# A helical minibinder against 2-hydroxyhepta-2,4-diene-1,7-dioate isomerase

The target was 2-hydroxyhepta-2,4-diene-1,7-dioate isomerase from Rikenellaceae, possibly a single domain of the protein. Its site combined loop residues R55 through G61, T153 and R155 with helical residues R63, F64, R67, C68 and E150.

Target sequence: MKLIHIINSYNATDGVPRYYLKADTALLRNNDAFYVPEGVGRVVAEPHIVLRTSRLAKCVGERFASRCIDAVMAGVSFTQIDVLDEARCMGMPWDEAVGFDHSSALSLDMLSRDAMLEGATFMINDEVRARINIADMAFSVDRVVSRLSECMTLRIGDLIYLGAPKQFEVKIGDNYKVAIGDKVLLNFDIK

Starting binder, 64 residues: GLLRAFIPRARRILHDSLNDYGFQKGYLSEEQKQQRLANIVENLQWAYEDYLDAVREAREAGIQ

All structures and binding effects here were computed rather than measured, and may be mistaken. Each variant was built on the best design so far, the incumbent. Changed positions always belong to the binder.

## The F64 patch and the L56 loop

The first variant combined R to F at position 36 with W to N at position 46, and was strongly disfavored by the calculation. On binder helix 2, R36 had rested against target L56 and I156, while W46 spanned target R55, V60, F64, R67 and C68. The variant could not be placed with confidence, perhaps because a small amide cannot cover the surface that an indole does.

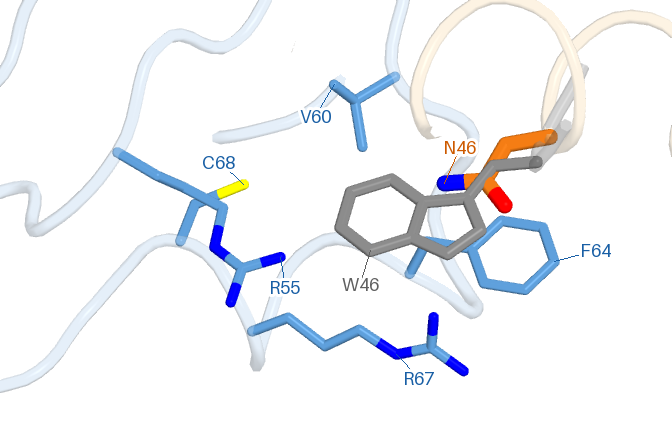
W to N at position 46 near target R55, V60, F64, R67 and C68, with the old side chain gray, the new one orange and target residues blue. Here and below, any dashes link polar atoms that lie close in one sampled model; the discussion ignores those that don't recur across predictions.

D to F at position 20, with D to Q at position 50, was predicted to diminish binding sharply. The aspartates had formed salt bridges to target R155 and R63, respectively, and D50 also touched target F64. No reliable complex emerged, plausibly because neutral side chains gave up both charge pairs.

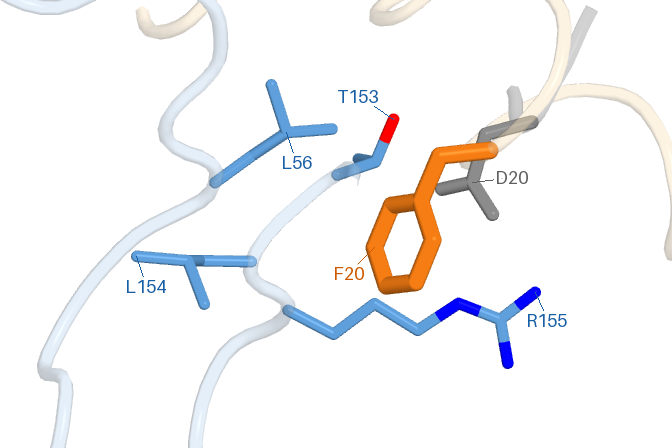
D to F at position 20, overlaid on the earlier pose, near target L56, T153, L154 and R155.

Q to M at position 24 and N to L at position 43 were together expected to help. M24, on helix 1, lay against target R155 as the glutamine had, and L43, like the asparagine, only grazed the target loop around L56. Binder I40 gained contact with target L56, while binder N39 lost its hydrogen bond to that residue's backbone. Nonpolar side chains may have suited the leucine and the arginine's hydrocarbon stem, though the contacts shifted little. This variant became the incumbent.

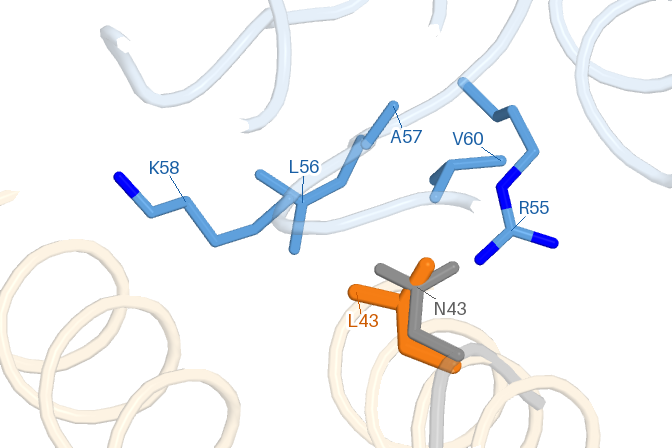
N to L at position 43 beside target R55, L56, A57, K58 and V60.

## Around C59 and R55

With R to L at position 9 and W to F at position 46, the binder was much less likely to bind, by the model. R9, on helix 1, had formed a salt bridge with target E150 and met target C59 through packing and a hydrogen bond to its backbone. Leucine can make neither polar interaction, and phenylalanine offers less surface than tryptophan. The resulting structure was too uncertain to interpret.

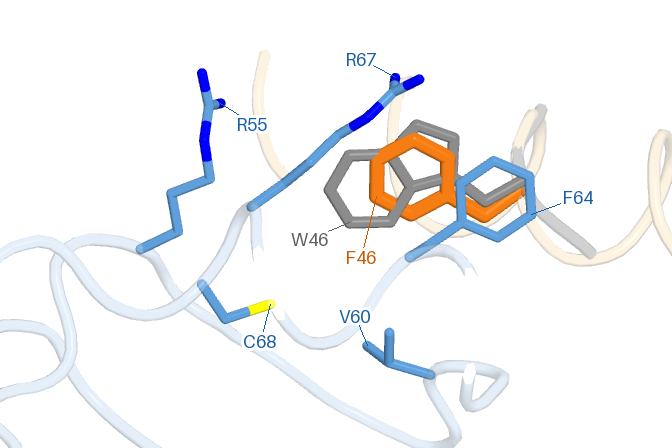
W to F at position 46 among target R55, V60, F64, R67 and C68.

Pairing I to Y at position 13 with D to N at position 53 was predicted to be highly deleterious. I13 had sat against target C59, and D53 had paired with target R63. Tyrosine may have been too bulky, or the lost charge may have mattered, but there was no trustworthy pose to check.

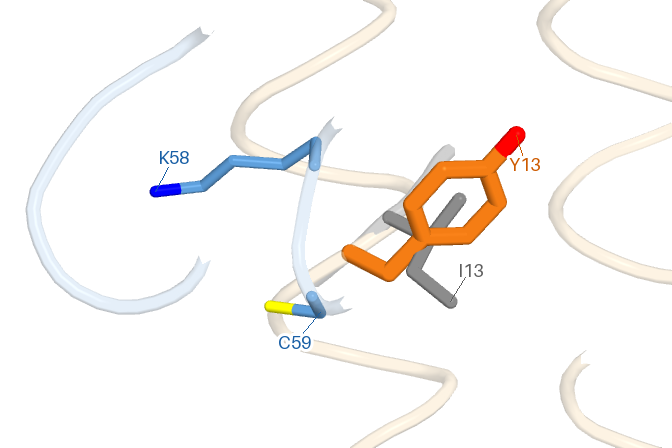
I to Y at position 13 next to target K58 and C59.

The calculation favored R to Y at position 36 combined with N to E at position 39. Y36 took over the arginine's contact with target L56. E39 kept the packing against target R55 and the hydrogen bond from its own backbone to that residue, and restored the bond to the L56 backbone. Binder F23 also gained contact with target R155, and binder L43 with L56. Closer packing and a more negative charge may both have suited this basic site. Both changes were carried forward.

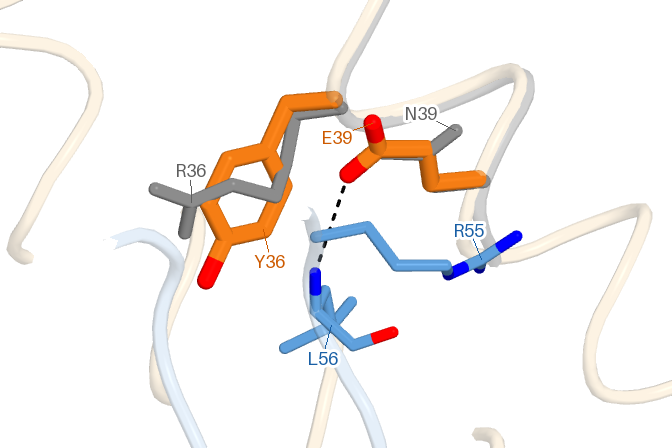
N to E at position 39 and R to Y at position 36 beside target R55 and L56.

## The basic residues and the surface between them

D to M at position 50 plus D to S at position 53 was expected to hurt badly. Both aspartates had formed salt bridges with target R63, and the variant found no dependable position. Methionine might suit nearby F64, but neither replacement could balance the arginine's charge.

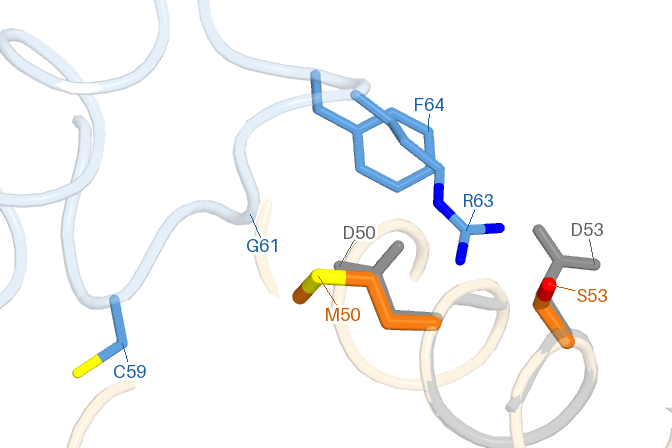
D to M at position 50 and D to S at position 53, overlaid on the earlier pose, near target C59, G61, R63 and F64.

I to Q at position 13 and W to I at position 46 were heavily disfavored by the calculation, leaving the binding mode unresolved. The first put a polar group where isoleucine had touched target C59. The second kept the residue over the F64 patch hydrophobic but shrank it, suggesting that size and shape may matter there too.

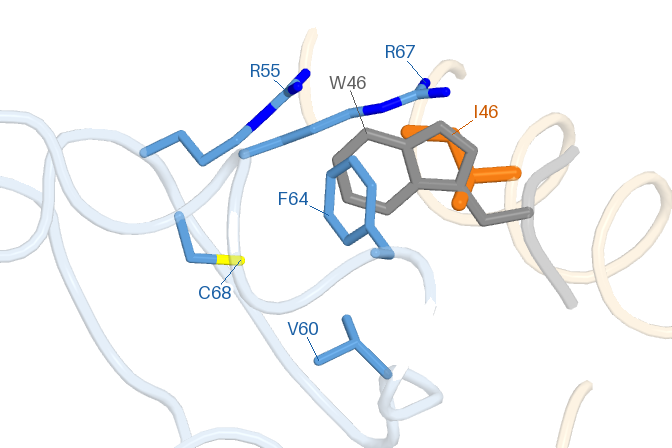
W to I at position 46 with target R55, V60, F64, R67 and C68.

A steep drop in binding was predicted for D to Q at position 16 with M to E at position 24. D16 had both packed and formed a salt bridge with target K58, and M24 had leaned on target R155. Glutamine removed a charge pair, and although glutamate could in principle pair with R155, no credible complex resulted.

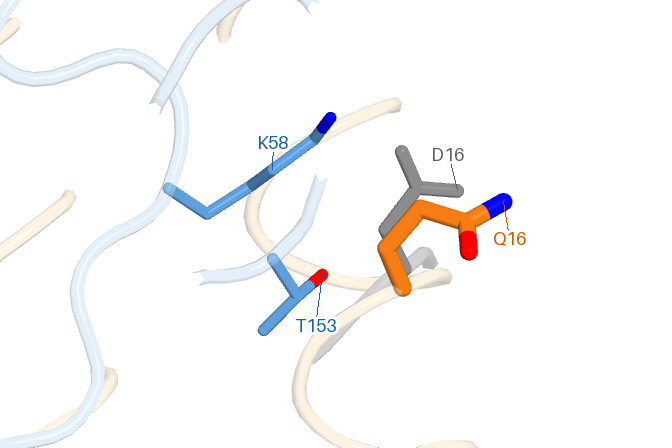
D to Q at position 16 near target K58 and T153.

R to K at position 9, alongside W to N at position 46, made binding far less likely, by the model, and left the pose uncertain. Lysine kept the charge that had paired with target E150, though not the guanidinium suited to reaching C59's backbone too. Losing the indole over the F64 patch could alone have explained the result.

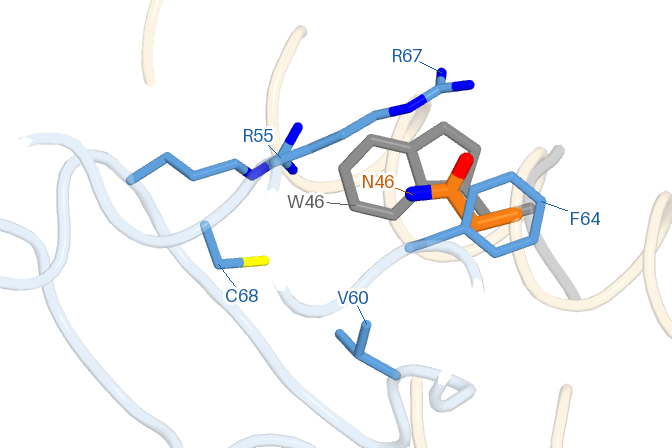
W to N at position 46, overlaid on the earlier pose, near target R55, V60, F64, R67 and C68.

R to H at position 9 with E to L at position 49 was also predicted to be severely deleterious. E49 had touched target F64, a reasonable neighbor for leucine. Histidine, however, is shorter than arginine and mostly uncharged, so it may have failed to link target C59 and E150. The model offered no firm placement.

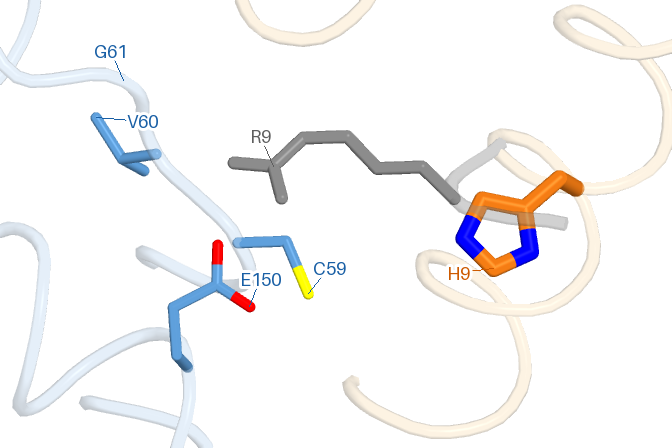
R to H at position 9, overlaid on the earlier pose, near target C59, V60, G61 and E150.

E to D at position 42 and D to K at position 50 were expected to hurt greatly. The original acids had formed salt bridges with target R55 and R63, respectively. No convincing arrangement remained, possibly because the first became too short and the second now carried the same charge as its partner.

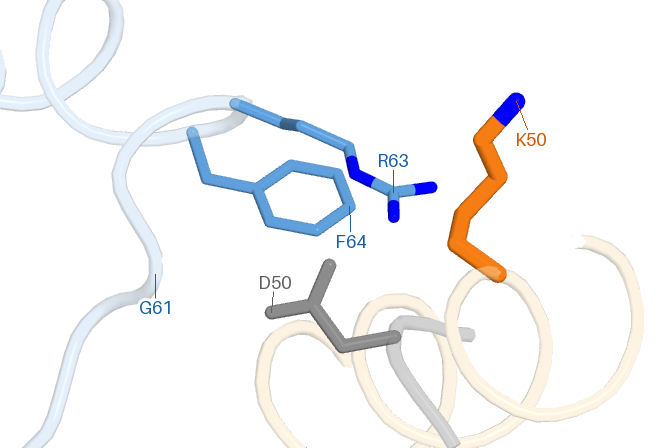
D to K at position 50, overlaid on the earlier pose, near target G61, R63 and F64.

## Helix 2 along R63 and R55

P to R at position 8, together with D to E at position 53, was predicted to boost binding. Neither residue at position 8 had a lasting target contact, and E53 stayed against target R63 but lost the salt bridge, so the contacts did not explain the gain. Removing proline may have steadied helix 1, and glutamate generally suits helices better than aspartate. The variant replaced the incumbent.

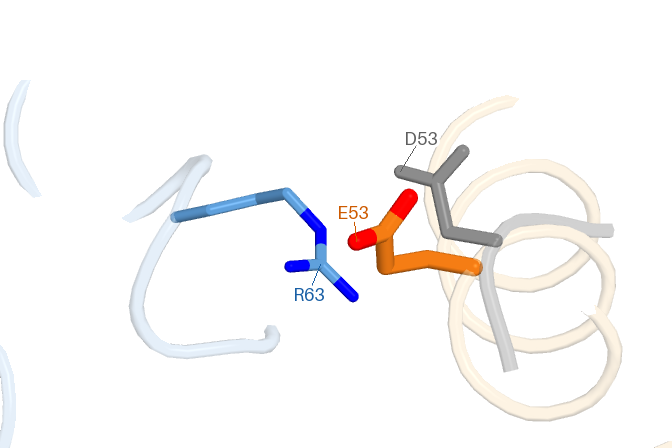
D to E at position 53 beside target R63.

The calculation strongly disfavored E to T at position 39 with D to Y at position 50. T39 kept its backbone hydrogen bond to target R55, but its packing shifted to target L56 and the bond to L56's backbone disappeared. Y50 still touched target F64 but gave up the R63 salt bridge, and binder I40 lost L56. Packing apparently could not make up for these losses.

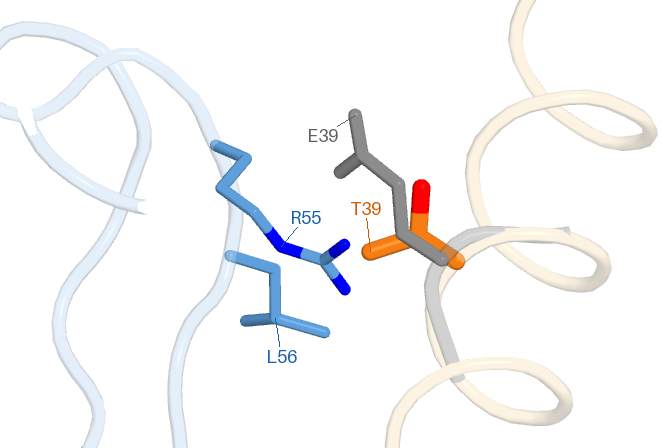
E to T at position 39 beside target R55 and L56.

M to Q at position 24 with E to D at position 39 was predicted to diminish binding greatly. Q24 no longer held target R155. D39 retained its backbone bond to target R55 and packed against R55 and L56, but lost the hydrogen bond to L56's backbone. Binder D20 and I40 also lost contact with target T153 and L56, respectively. Since the charge was unchanged, side-chain reach and packing probably mattered.

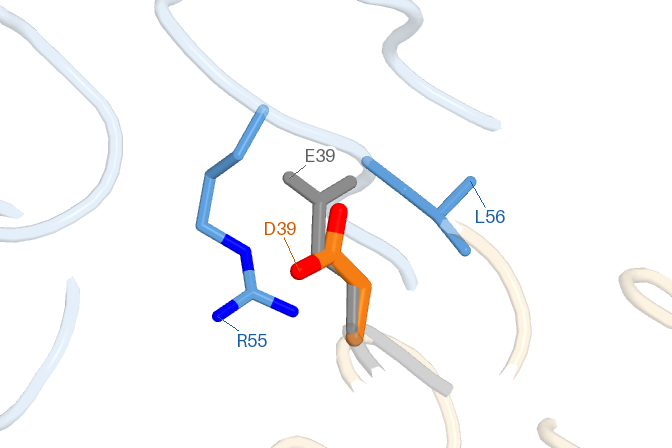
E to D at position 39 beside target R55 and L56.

## The whole interface

The best design carried R8, M24, Y36, E39, L43 and E53. It had a confidently modelled interface and was far more likely to bind than the start, by the model.

Final sequence: GLLRAFIRRARRILHDSLNDYGFMKGYLSEEQKQQYLAEIVELLQWAYEDYLEAVREAREAGIQ

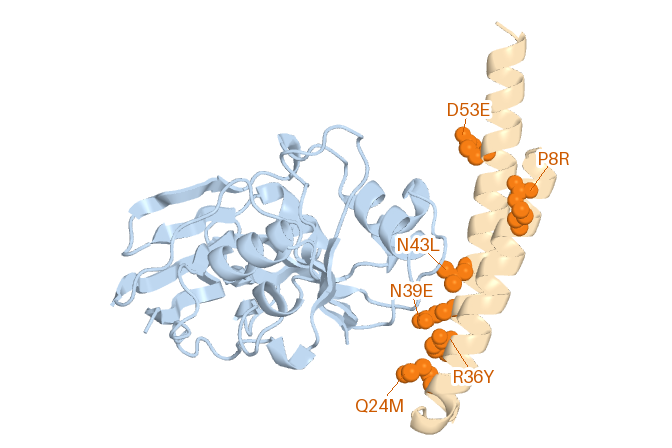
The final complex, with the target pale blue, the binder pale orange and side chains that differ from the start as orange spheres.

Changes always came in pairs, so single-position preferences remained inferences. The predictions favored a large aromatic, W46, across the target's F64 patch, and an acid, D50, facing R63. They also favored R9 linking target C59 and E150, and a compact hydrophobic I13 against C59. Binder R12 contacted C59 and E150 too, but was never varied.

Binder D16, D20 and E42 supplied acids for target K58, R155 and R55. The calculation preferred M24 against R155, and Y36, I40 and L43 around L56, with the longer acid E39 alongside. Position 53 did not need its salt bridge in the best design. The predictions argued against shrinking W46, replacing R9, shortening E39 or removing the negative charge at position 50, since every variant that did so fared much worse.